# Mutations in an antibody Fv designed against UPF0311 protein GCU56_00640

Target, bacterial UPF0311 protein GCU56_00640: MGRRCPARPGAGCELPGRELSGGRAGSLGPAGAPGGPVTVAPPPLTHVLHLEVTVDPPIEIGPTPAGQRRVIPITGGTVSGLLTGRVLPGGADFQVVRTETETVAEARYVLESDEGETVYVENLGLRTGSAEDIARLRQDLPVDPARIYFRSTPRFETTAPRLAALTSHVFVGSGVRHPAGVVFDFFQVG

Starting Fv, numbered sequentially along each chain: VH: QVQLVQSGAEVKKPGASVKVSCKASGYTSVLYDIHWVRQAPGQGLEWMGYIDMANDKTKYAQNFQDRVTMTRDTSISTAYMELSRLRSDDTAVYYCARFDHISDNYGFDYWGQGTTVTVSS VL: DIVMSQSPSSLSASVGDRVTITCKSSQSLQVKNSDKNFLAWYQQKPGKSPKLLIYWASSLASGVPDRFSGSGSGTDFTLTISSLQPEDFATYYCQQYYDLYTFGQGTKLEIK

Here is the predicted structure of the unmutated complex.
Amino acid sequence: MGRRCPARPGAGCELPGRELSGGRAGSLGPAGAPGGPVTVAPPPLTHVLHLEVTVDPPIEIGPTPAGQRRVIPITGGTVSGLLTGRVLPGGADFQVVRTETETVAEARYVLESDEGETVYVENLGLRTGSAEDIARLRQDLPVDPARIYFRSTPRFETTAPRLAALTSHVFVGSGVRHPAGVVFDFFQVG
Amino acid sequence: QVQLVQSGAEVKKPGASVKVSCKASGYTSVLYDIHWVRQAPGQGLEWMGYIDMANDKTKYAQNFQDRVTMTRDTSISTAYMELSRLRSDDTAVYYCARFDHISDNYGFDYWGQGTTVTVSS
Amino acid sequence: DIVMSQSPSSLSASVGDRVTITCKSSQSLQVKNSDKNFLAWYQQKPGKSPKLLIYWASSLASGVPDRFSGSGSGTDFTLTISSLQPEDFATYYCQQYYDLYTFGQGTKLEIK
């Protein structure tokens, strides 16, 4: 079962389109012949945007059938990388605290480049950690960032021609939540 | 470049108050707490408290609870520390510092230049 | 409040010496289920603001030479300078950030 994949664990992998033109099914005798399904190589991640997003205190709606509902107004911030500019005020993070260890975040906002280009962002995220670490984070106490899982799948809409890749690719985000805001880094998949 | 610039030296009489400013630049100031740390002549560092720059929340060291007030003005990225009912043993250099919760460097990564406050009759 | 105690209060050493400074907390600073501890080390030269050296007890801050290292866990911590340089003569402070942000009393390192 299995096949030889040259990909390194945790690292990017060269795209397979140029490698195995010389396949070697015959090089693995009976003891080593792979017999299982071939897995697709993991796509590389390329950093594209760094965001520092500032917020107001949460508006607490309270317990609903979906969980503890919160809406966190976005007041501004900065963006750099593929574009340089600011986070416009007027967006929000529409959160559901599902359990004491799990929060679903859905942020919607606009980025504006220094050149005046605009990008609409929908950023769906999941934040998990122990109840103790999450309680420390909410009290503005230090928490080891490795103990808080905060990942997202941002989507973008823009008419700016130089930013067209934002609308034609899949992205993931890695975030650090602070009581006063959030820092996100966005990566293009593949 | 990250920078914290404090107001100038002060000379006060016992019983007065002093208000020291700390202006932040080169970063998004509301994402970092500003702390105040003092150092009396020939002595060590003494943590006084902090203010959350985004929501005005404060925590003070027990020794200063009754006499210190920390405030901020986010429109100019400035934190303030006011110490009232000054005594001669409040003579010290007062530092502001930011605590980095965001990058991989946890700790007081940038400090102001210090403000000398002298309390004498 | 968590009390931080440093030892020694001062010491003299020569360029090239290996130096150790210790710090003890009144409570455990260990991150639950982790090797990390809520402890930082700072260097301060006369007339200057403190400089961050070490965080999480053993992680080297950006731009700090690798002759500096931190070790220890729980309540007992050590800062080590493996080969003392002329620019290392300063006062060193430990600082906890588990609950509030208290400093040790300092250790002055002087040239012999």

All structures and outcomes described here were computed predictions, not laboratory measurements.

## CDR-H2 and the surrounding loops

Scoring VH p.Asp52Leu, in CDR-H2, suggested far better binding than that of the starting Fv. The aspartate had lain near target Asp140, whereas leucine rested against target Pro179, and VH Lys57 gained a salt bridge to target Asp140. Exchanging charge repulsion for nonpolar contact probably explained the gain. The mutation was carried forward.

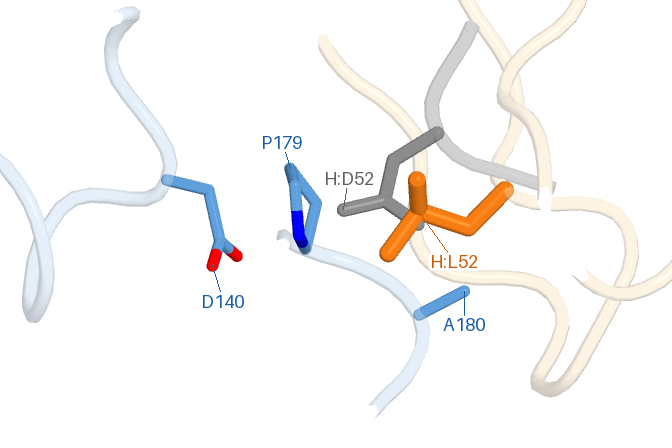
VH p.Asp52Leu, with the old side chain gray, the new one orange, and target Asp140, Pro179 and Ala180 blue. The close-ups each come from a single predicted structure, whose polar contacts are dashed; only those that persist from model to model count as bonds in the text.

With VH p.Val30Pro, p.Leu31Phe and p.Asn55Val plus VL p.Phe38Arg, affinity was estimated to be lower than that of the best design so far. VH Phe31 made broader contact, but VH Val55 lost a hydrogen bond to the target backbone. VL Arg38 left target Pro142 and, although paired with target Asp133, brought a possibly unfavorable positive charge beside target Arg136.

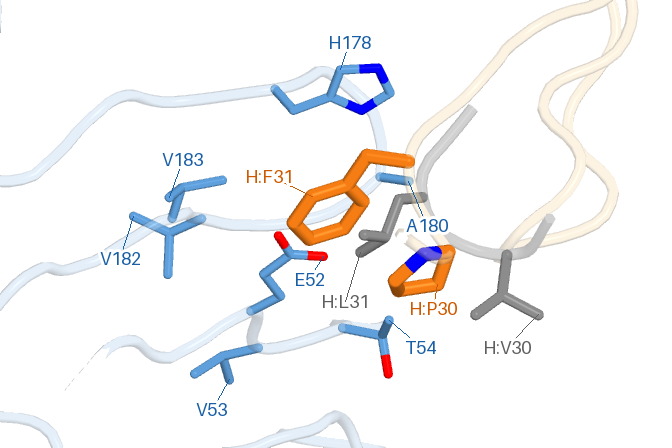
VH p.Leu31Phe and p.Val30Pro near target Glu52, Thr54 and His178.

For VH p.Leu52Met, the predicted direction of binding was downward. Methionine kept the contact with target Pro179 and reached target Asp140, but VH His101 and VL Tyr101 lost contact with target Pro142. The shorter, branched leucine may have fitted better.

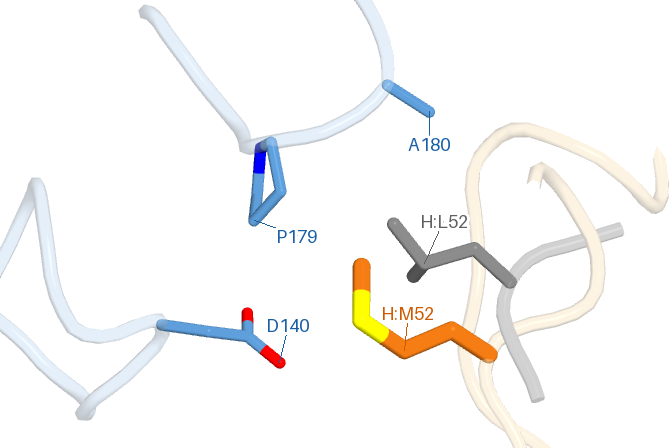
VH p.Leu52Met near target Asp140, Pro179 and Ala180.

VH p.Tyr106Arg with VL p.Val31Trp and p.Tyr101Val was predicted to make binding weaker. Both tyrosines had lain against target Pro142, and neither replacement held a stable contact. Losing these rings plausibly outweighed the new contacts of VL Trp31, including a hydrogen bond to target Asp133.

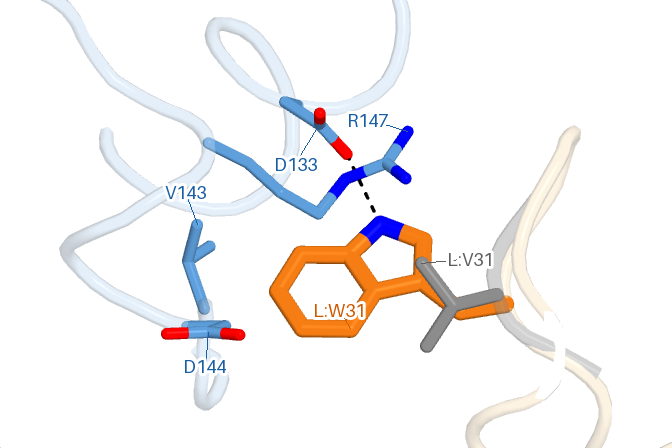
VL p.Val31Trp near target Asp133, Val143, Asp144 and Arg147.

Scoring VH p.Leu31Val and p.Tyr50Leu with VL p.Val31Ala and p.Trp56Met suggested poorer binding. VH Val31 no longer reached target Glu52, and VL Met56 gave up target Val143 and Asp144. Every replacement was smaller, so looser packing was a likely cause.

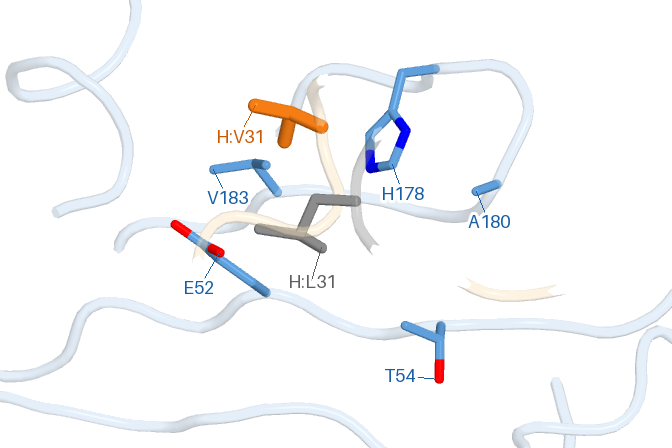
VH p.Leu31Val near target Glu52, Thr54 and His178.

The design combining VH p.Ala54Glu and p.Asn55Phe with VL p.Tyr101Val had a lower estimated affinity than the best design so far. VH Phe55 traded a hydrogen bond for broad packing. Possible costs were the charge of VH Glu54 near target Asp56 and the failure of VL Val101 to reach target Pro142.

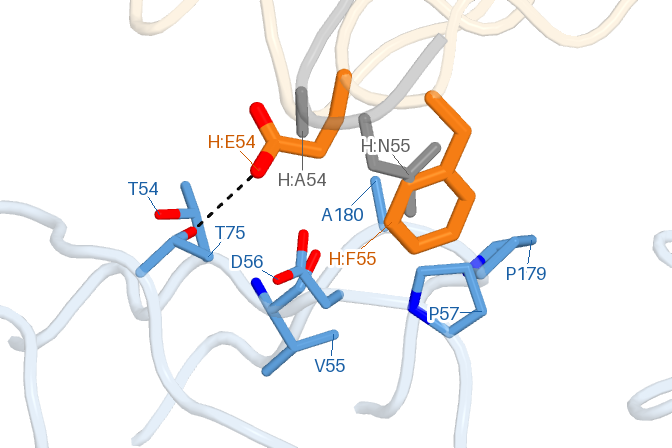
VH p.Asn55Phe and p.Ala54Glu near target Val55, Asp56, Thr75 and Ala180.

## CDR-H3 and the VL loops

For VH p.Ile102Thr and p.Tyr106Phe with VL p.Gln30Leu, predicted binding moved upward, and all three were carried forward. VH Phe106 lost the hydrogen bond to the backbone of target Val143 but lay against that residue and target Pro142 and Pro145. VH Thr102 largely withdrew from target His178 and Val183, and VL Leu30, like the glutamine, made no lasting contact. These changes did not clearly explain the gain.

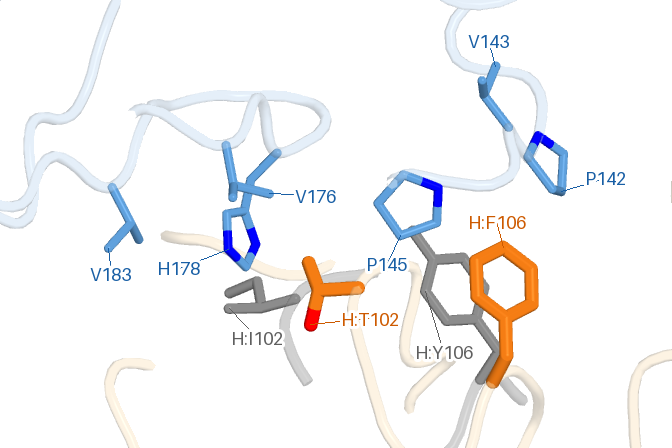
VH p.Tyr106Phe and p.Ile102Thr near target Pro142, Val143, Pro145 and His178.

According to the prediction, VL p.Ser34Phe would make binding weaker. Serine had touched target Arg147, whereas phenylalanine met target Asp133. The backbone of VL Lys32 also lost its hydrogen bond to target Arg147, suggesting that the bulky ring disturbed CDR-L1.

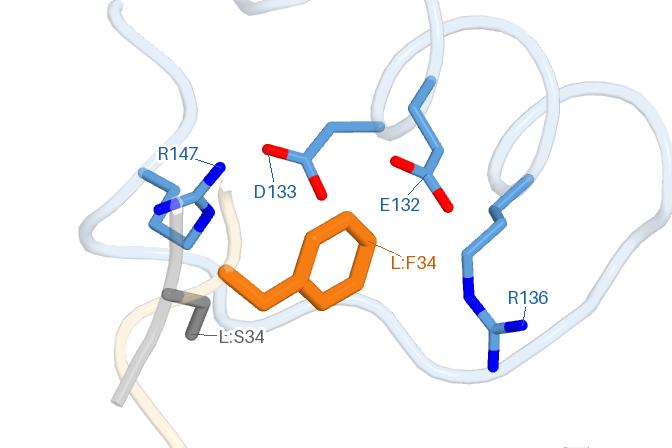
VL p.Ser34Phe near target Asp133 and Arg147.

Scoring VL p.Tyr98Phe, in CDR-L3, suggested essentially unchanged binding, and it was not retained. The hydrogen bond to target Glu132 disappeared, while the packing and backbone hydrogen bond with target Arg136 persisted. The hydroxyl therefore appeared dispensable.

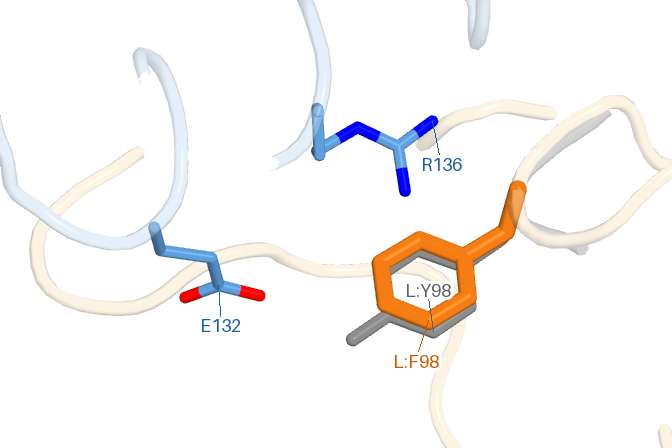
VL p.Tyr98Phe near target Glu132 and Arg136.

With VH p.Leu52Val and p.His101Asp plus VL p.Ser34Glu and p.Tyr98Arg, estimated affinity fell below that of the best design so far. Both VH replacements loosened contact with target Pro179, and VL Lys32 lost its backbone hydrogen bonds to target Glu132 and Arg147. A salt bridge from VL Glu34 to target Arg147 apparently could not compensate.

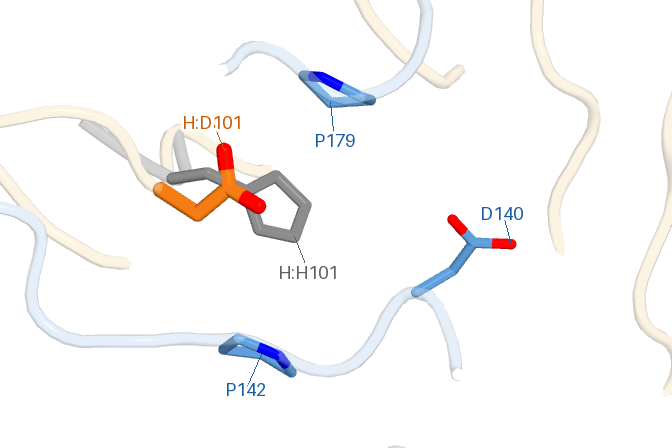
VH p.His101Asp near target Asp140, Pro142 and Pro179.

For VH p.Asp33Tyr with VL p.Val31Asn and p.Lys32Glu, the computed trend in binding was downward. VH Tyr33 settled against target Pro179 and VL Asn31 hydrogen-bonded to target Asp133, but VL Glu32 lost the backbone bonds to target Glu132 and Arg147. Acidic target residues nearby may have repelled the glutamate.

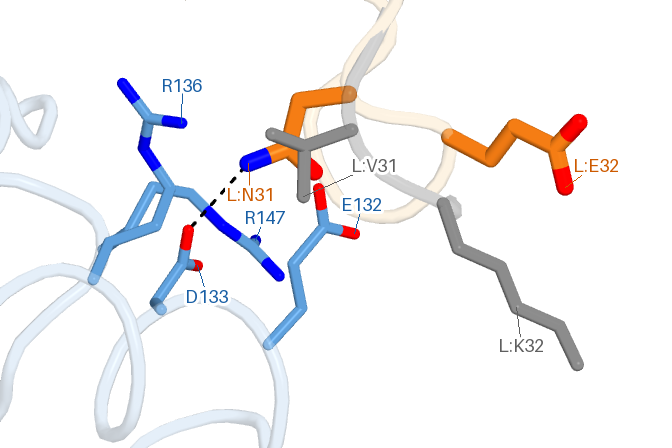
VL p.Val31Asn and p.Lys32Glu near target Glu132, Asp133 and Arg147.

Together, VL p.Val31Trp, p.Ser34Asn, p.Phe38Trp and p.Tyr98Phe were predicted to make binding much weaker. The tryptophans and asparagine added contacts, yet VL Lys32 again lost its backbone hydrogen bonds, and VL Lys36 lost packing against target Asp144. The added bulk may have displaced CDR-L1.

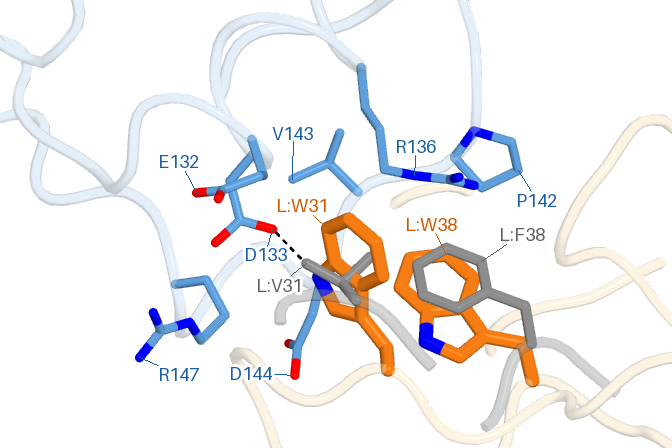
VL p.Val31Trp and p.Phe38Trp near target Glu132, Asp133, Arg136 and Pro142.

Scoring VH p.Phe99Met with VL p.Asn33Asp, p.Tyr98His and p.Tyr101Trp suggested better binding, and this became the best design so far. VH Met99 let go of target Pro142, while VL Trp101 kept that contact with a larger ring. VL His98 retained only the backbone hydrogen bond to target Arg136, and VL Asp33 lost one to target Arg147. Better coverage of the proline, or new VH contacts with target Thr54, His178 and Ala180, may have helped, but no single mutation could be credited.

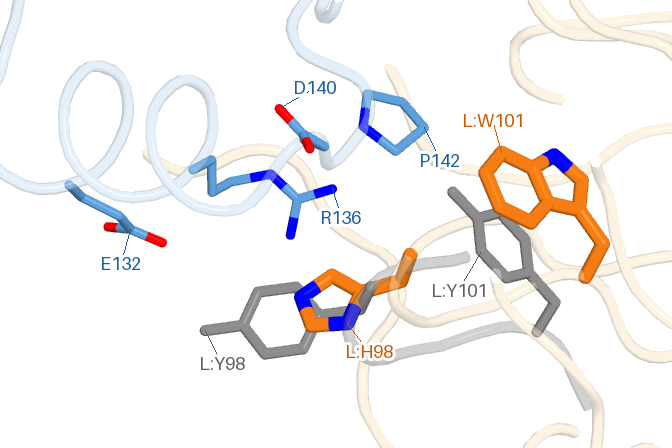
VL p.Tyr98His and p.Tyr101Trp near target Glu132, Arg136 and Pro142.

The design with VH p.Phe106Tyr and VL p.Asp35Glu, p.His98Tyr and p.Trp101Tyr had a lower estimated affinity than the best design so far. VH Tyr106 and VL Tyr101 still met target Pro142, VL Tyr98 kept the backbone bond to target Arg136, and VL Glu35 made no stable contact. The smaller ring of VL Tyr101 might have mattered, but the contacts gave no clear cause.

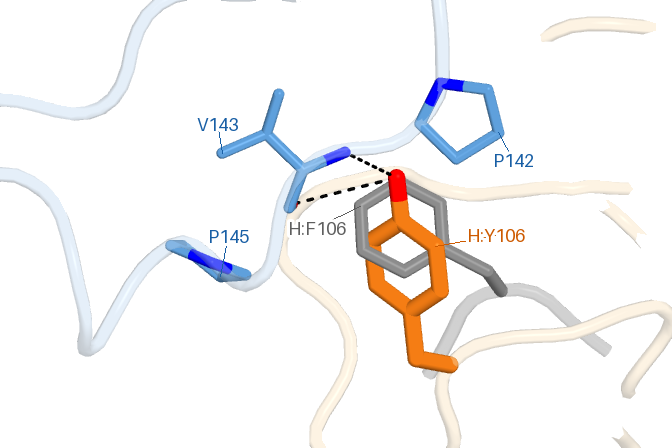
VH p.Phe106Tyr near target Pro142, Val143 and Pro145.

## CDR-H1 and CDR-H3

For VH p.Val30Ile, p.Leu31Asn, p.Tyr32Phe and p.His101Tyr, predicted binding shifted downward. VH Tyr101 preserved the histidine's contacts. VH Leu31, however, had spanned target Glu52, Thr54, His178, Gly181 and Val182, whereas asparagine engaged only target His178. Losing this nonpolar coverage was a plausible cause.

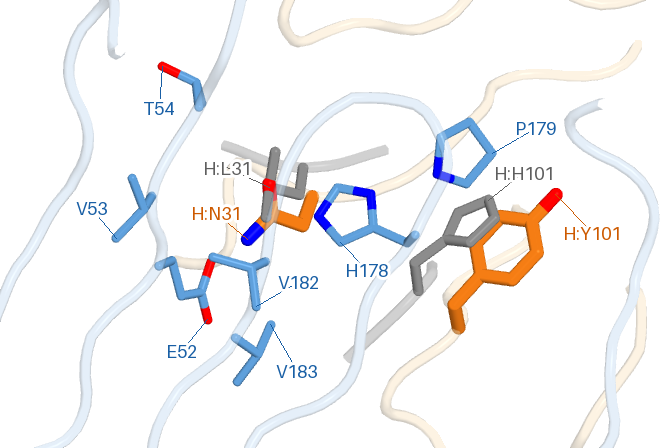
VH p.Leu31Asn and p.His101Tyr near target Glu52, Thr54, His178 and Pro179.

As modelled, VH p.Thr102Asn would make binding little different, and it was not kept. Threonine had only grazed target Glu52 and Val183, and asparagine made no persistent contact, so there was probably little to lose.

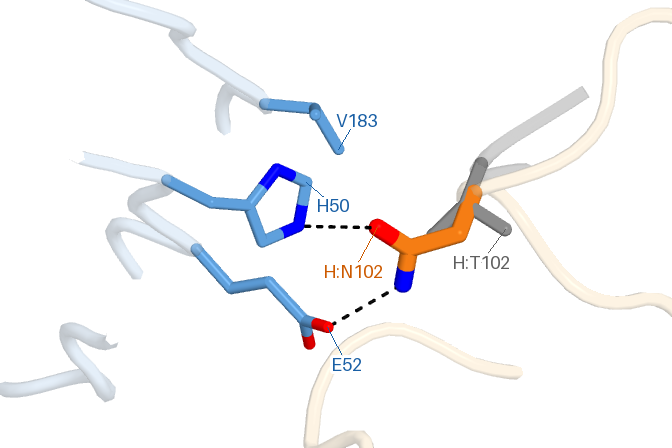
VH p.Thr102Asn near target His50, Glu52 and Val183.

Scoring VH p.Phe106Tyr alone suggested roughly unchanged binding, so phenylalanine stayed. Tyrosine preserved the packing against target Pro142 and Val143 and added a hydrogen bond to the latter's backbone, without evident benefit. This implied that the earlier decline in a design containing this mutation involved the accompanying VL changes.

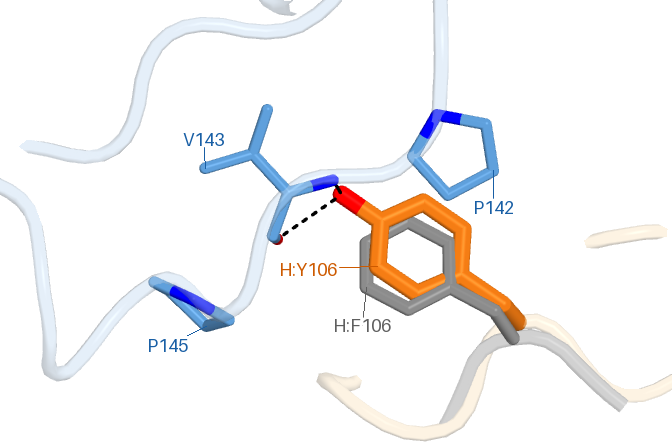
VH p.Phe106Tyr beside target Pro142, Val143 and Pro145.

## The interface as a whole

The best design overall carried VH p.Asp52Leu, p.Phe99Met, p.Ile102Thr and p.Tyr106Phe, with VL p.Gln30Leu, p.Asn33Asp, p.Tyr98His and p.Tyr101Trp. Its interface was modelled with confidence, and it was predicted to bind far better than the starting Fv.

Final sequence: VH: QVQLVQSGAEVKKPGASVKVSCKASGYTSVLYDIHWVRQAPGQGLEWMGYILMANDKTKYAQNFQDRVTMTRDTSISTAYMELSRLRSDDTAVYYCARMDHTSDNFGFDYWGQGTTVTVSS VL: DIVMSQSPSSLSASVGDRVTITCKSSQSLLVKDSDKNFLAWYQQKPGKSPKLLIYWASSLASGVPDRFSGSGSGTDFTLTISSLQPEDFATYYCQQYHDLWTFGQGTKLEIK

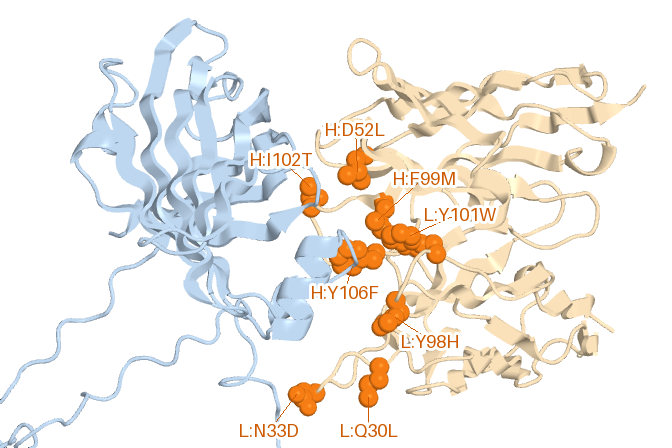
The final complex, with the target pale blue, the Fv pale orange and the mutated side chains as orange spheres.

The predictions favored nonpolar coverage of the target surface around His178, Pro179 and Ala180. The clearest preference was for VH Leu52, which outperformed both aspartate and methionine in single mutations. VH Leu31 also appeared well suited, although it was only replaced alongside other residues.

Around target Pro142, the predictions favored aromatic rings, supplied by VH Phe106 and VL Phe38, Tyr97 and Trp101. Tyrosine served about equally at VH position 106, and the ring at VH position 99 was not essential. Charged target residues were met by salt bridges, from VH Lys57 to target Asp140 and VL Lys36 to target Asp144, and by backbone hydrogen bonds, from VL Lys32 to target Arg147 and VL His98 to target Arg136.

The predictions argued against an acid at VH position 52 facing target Asp140. Less directly, they disfavored like charges beside target Asp56, Glu132 or Arg136, a small residue at VL position 101, and extra bulk in CDR-L1. Added contacts did not raise predicted affinity in any design that lost the backbone hydrogen bond between VL Lys32 and target Arg147.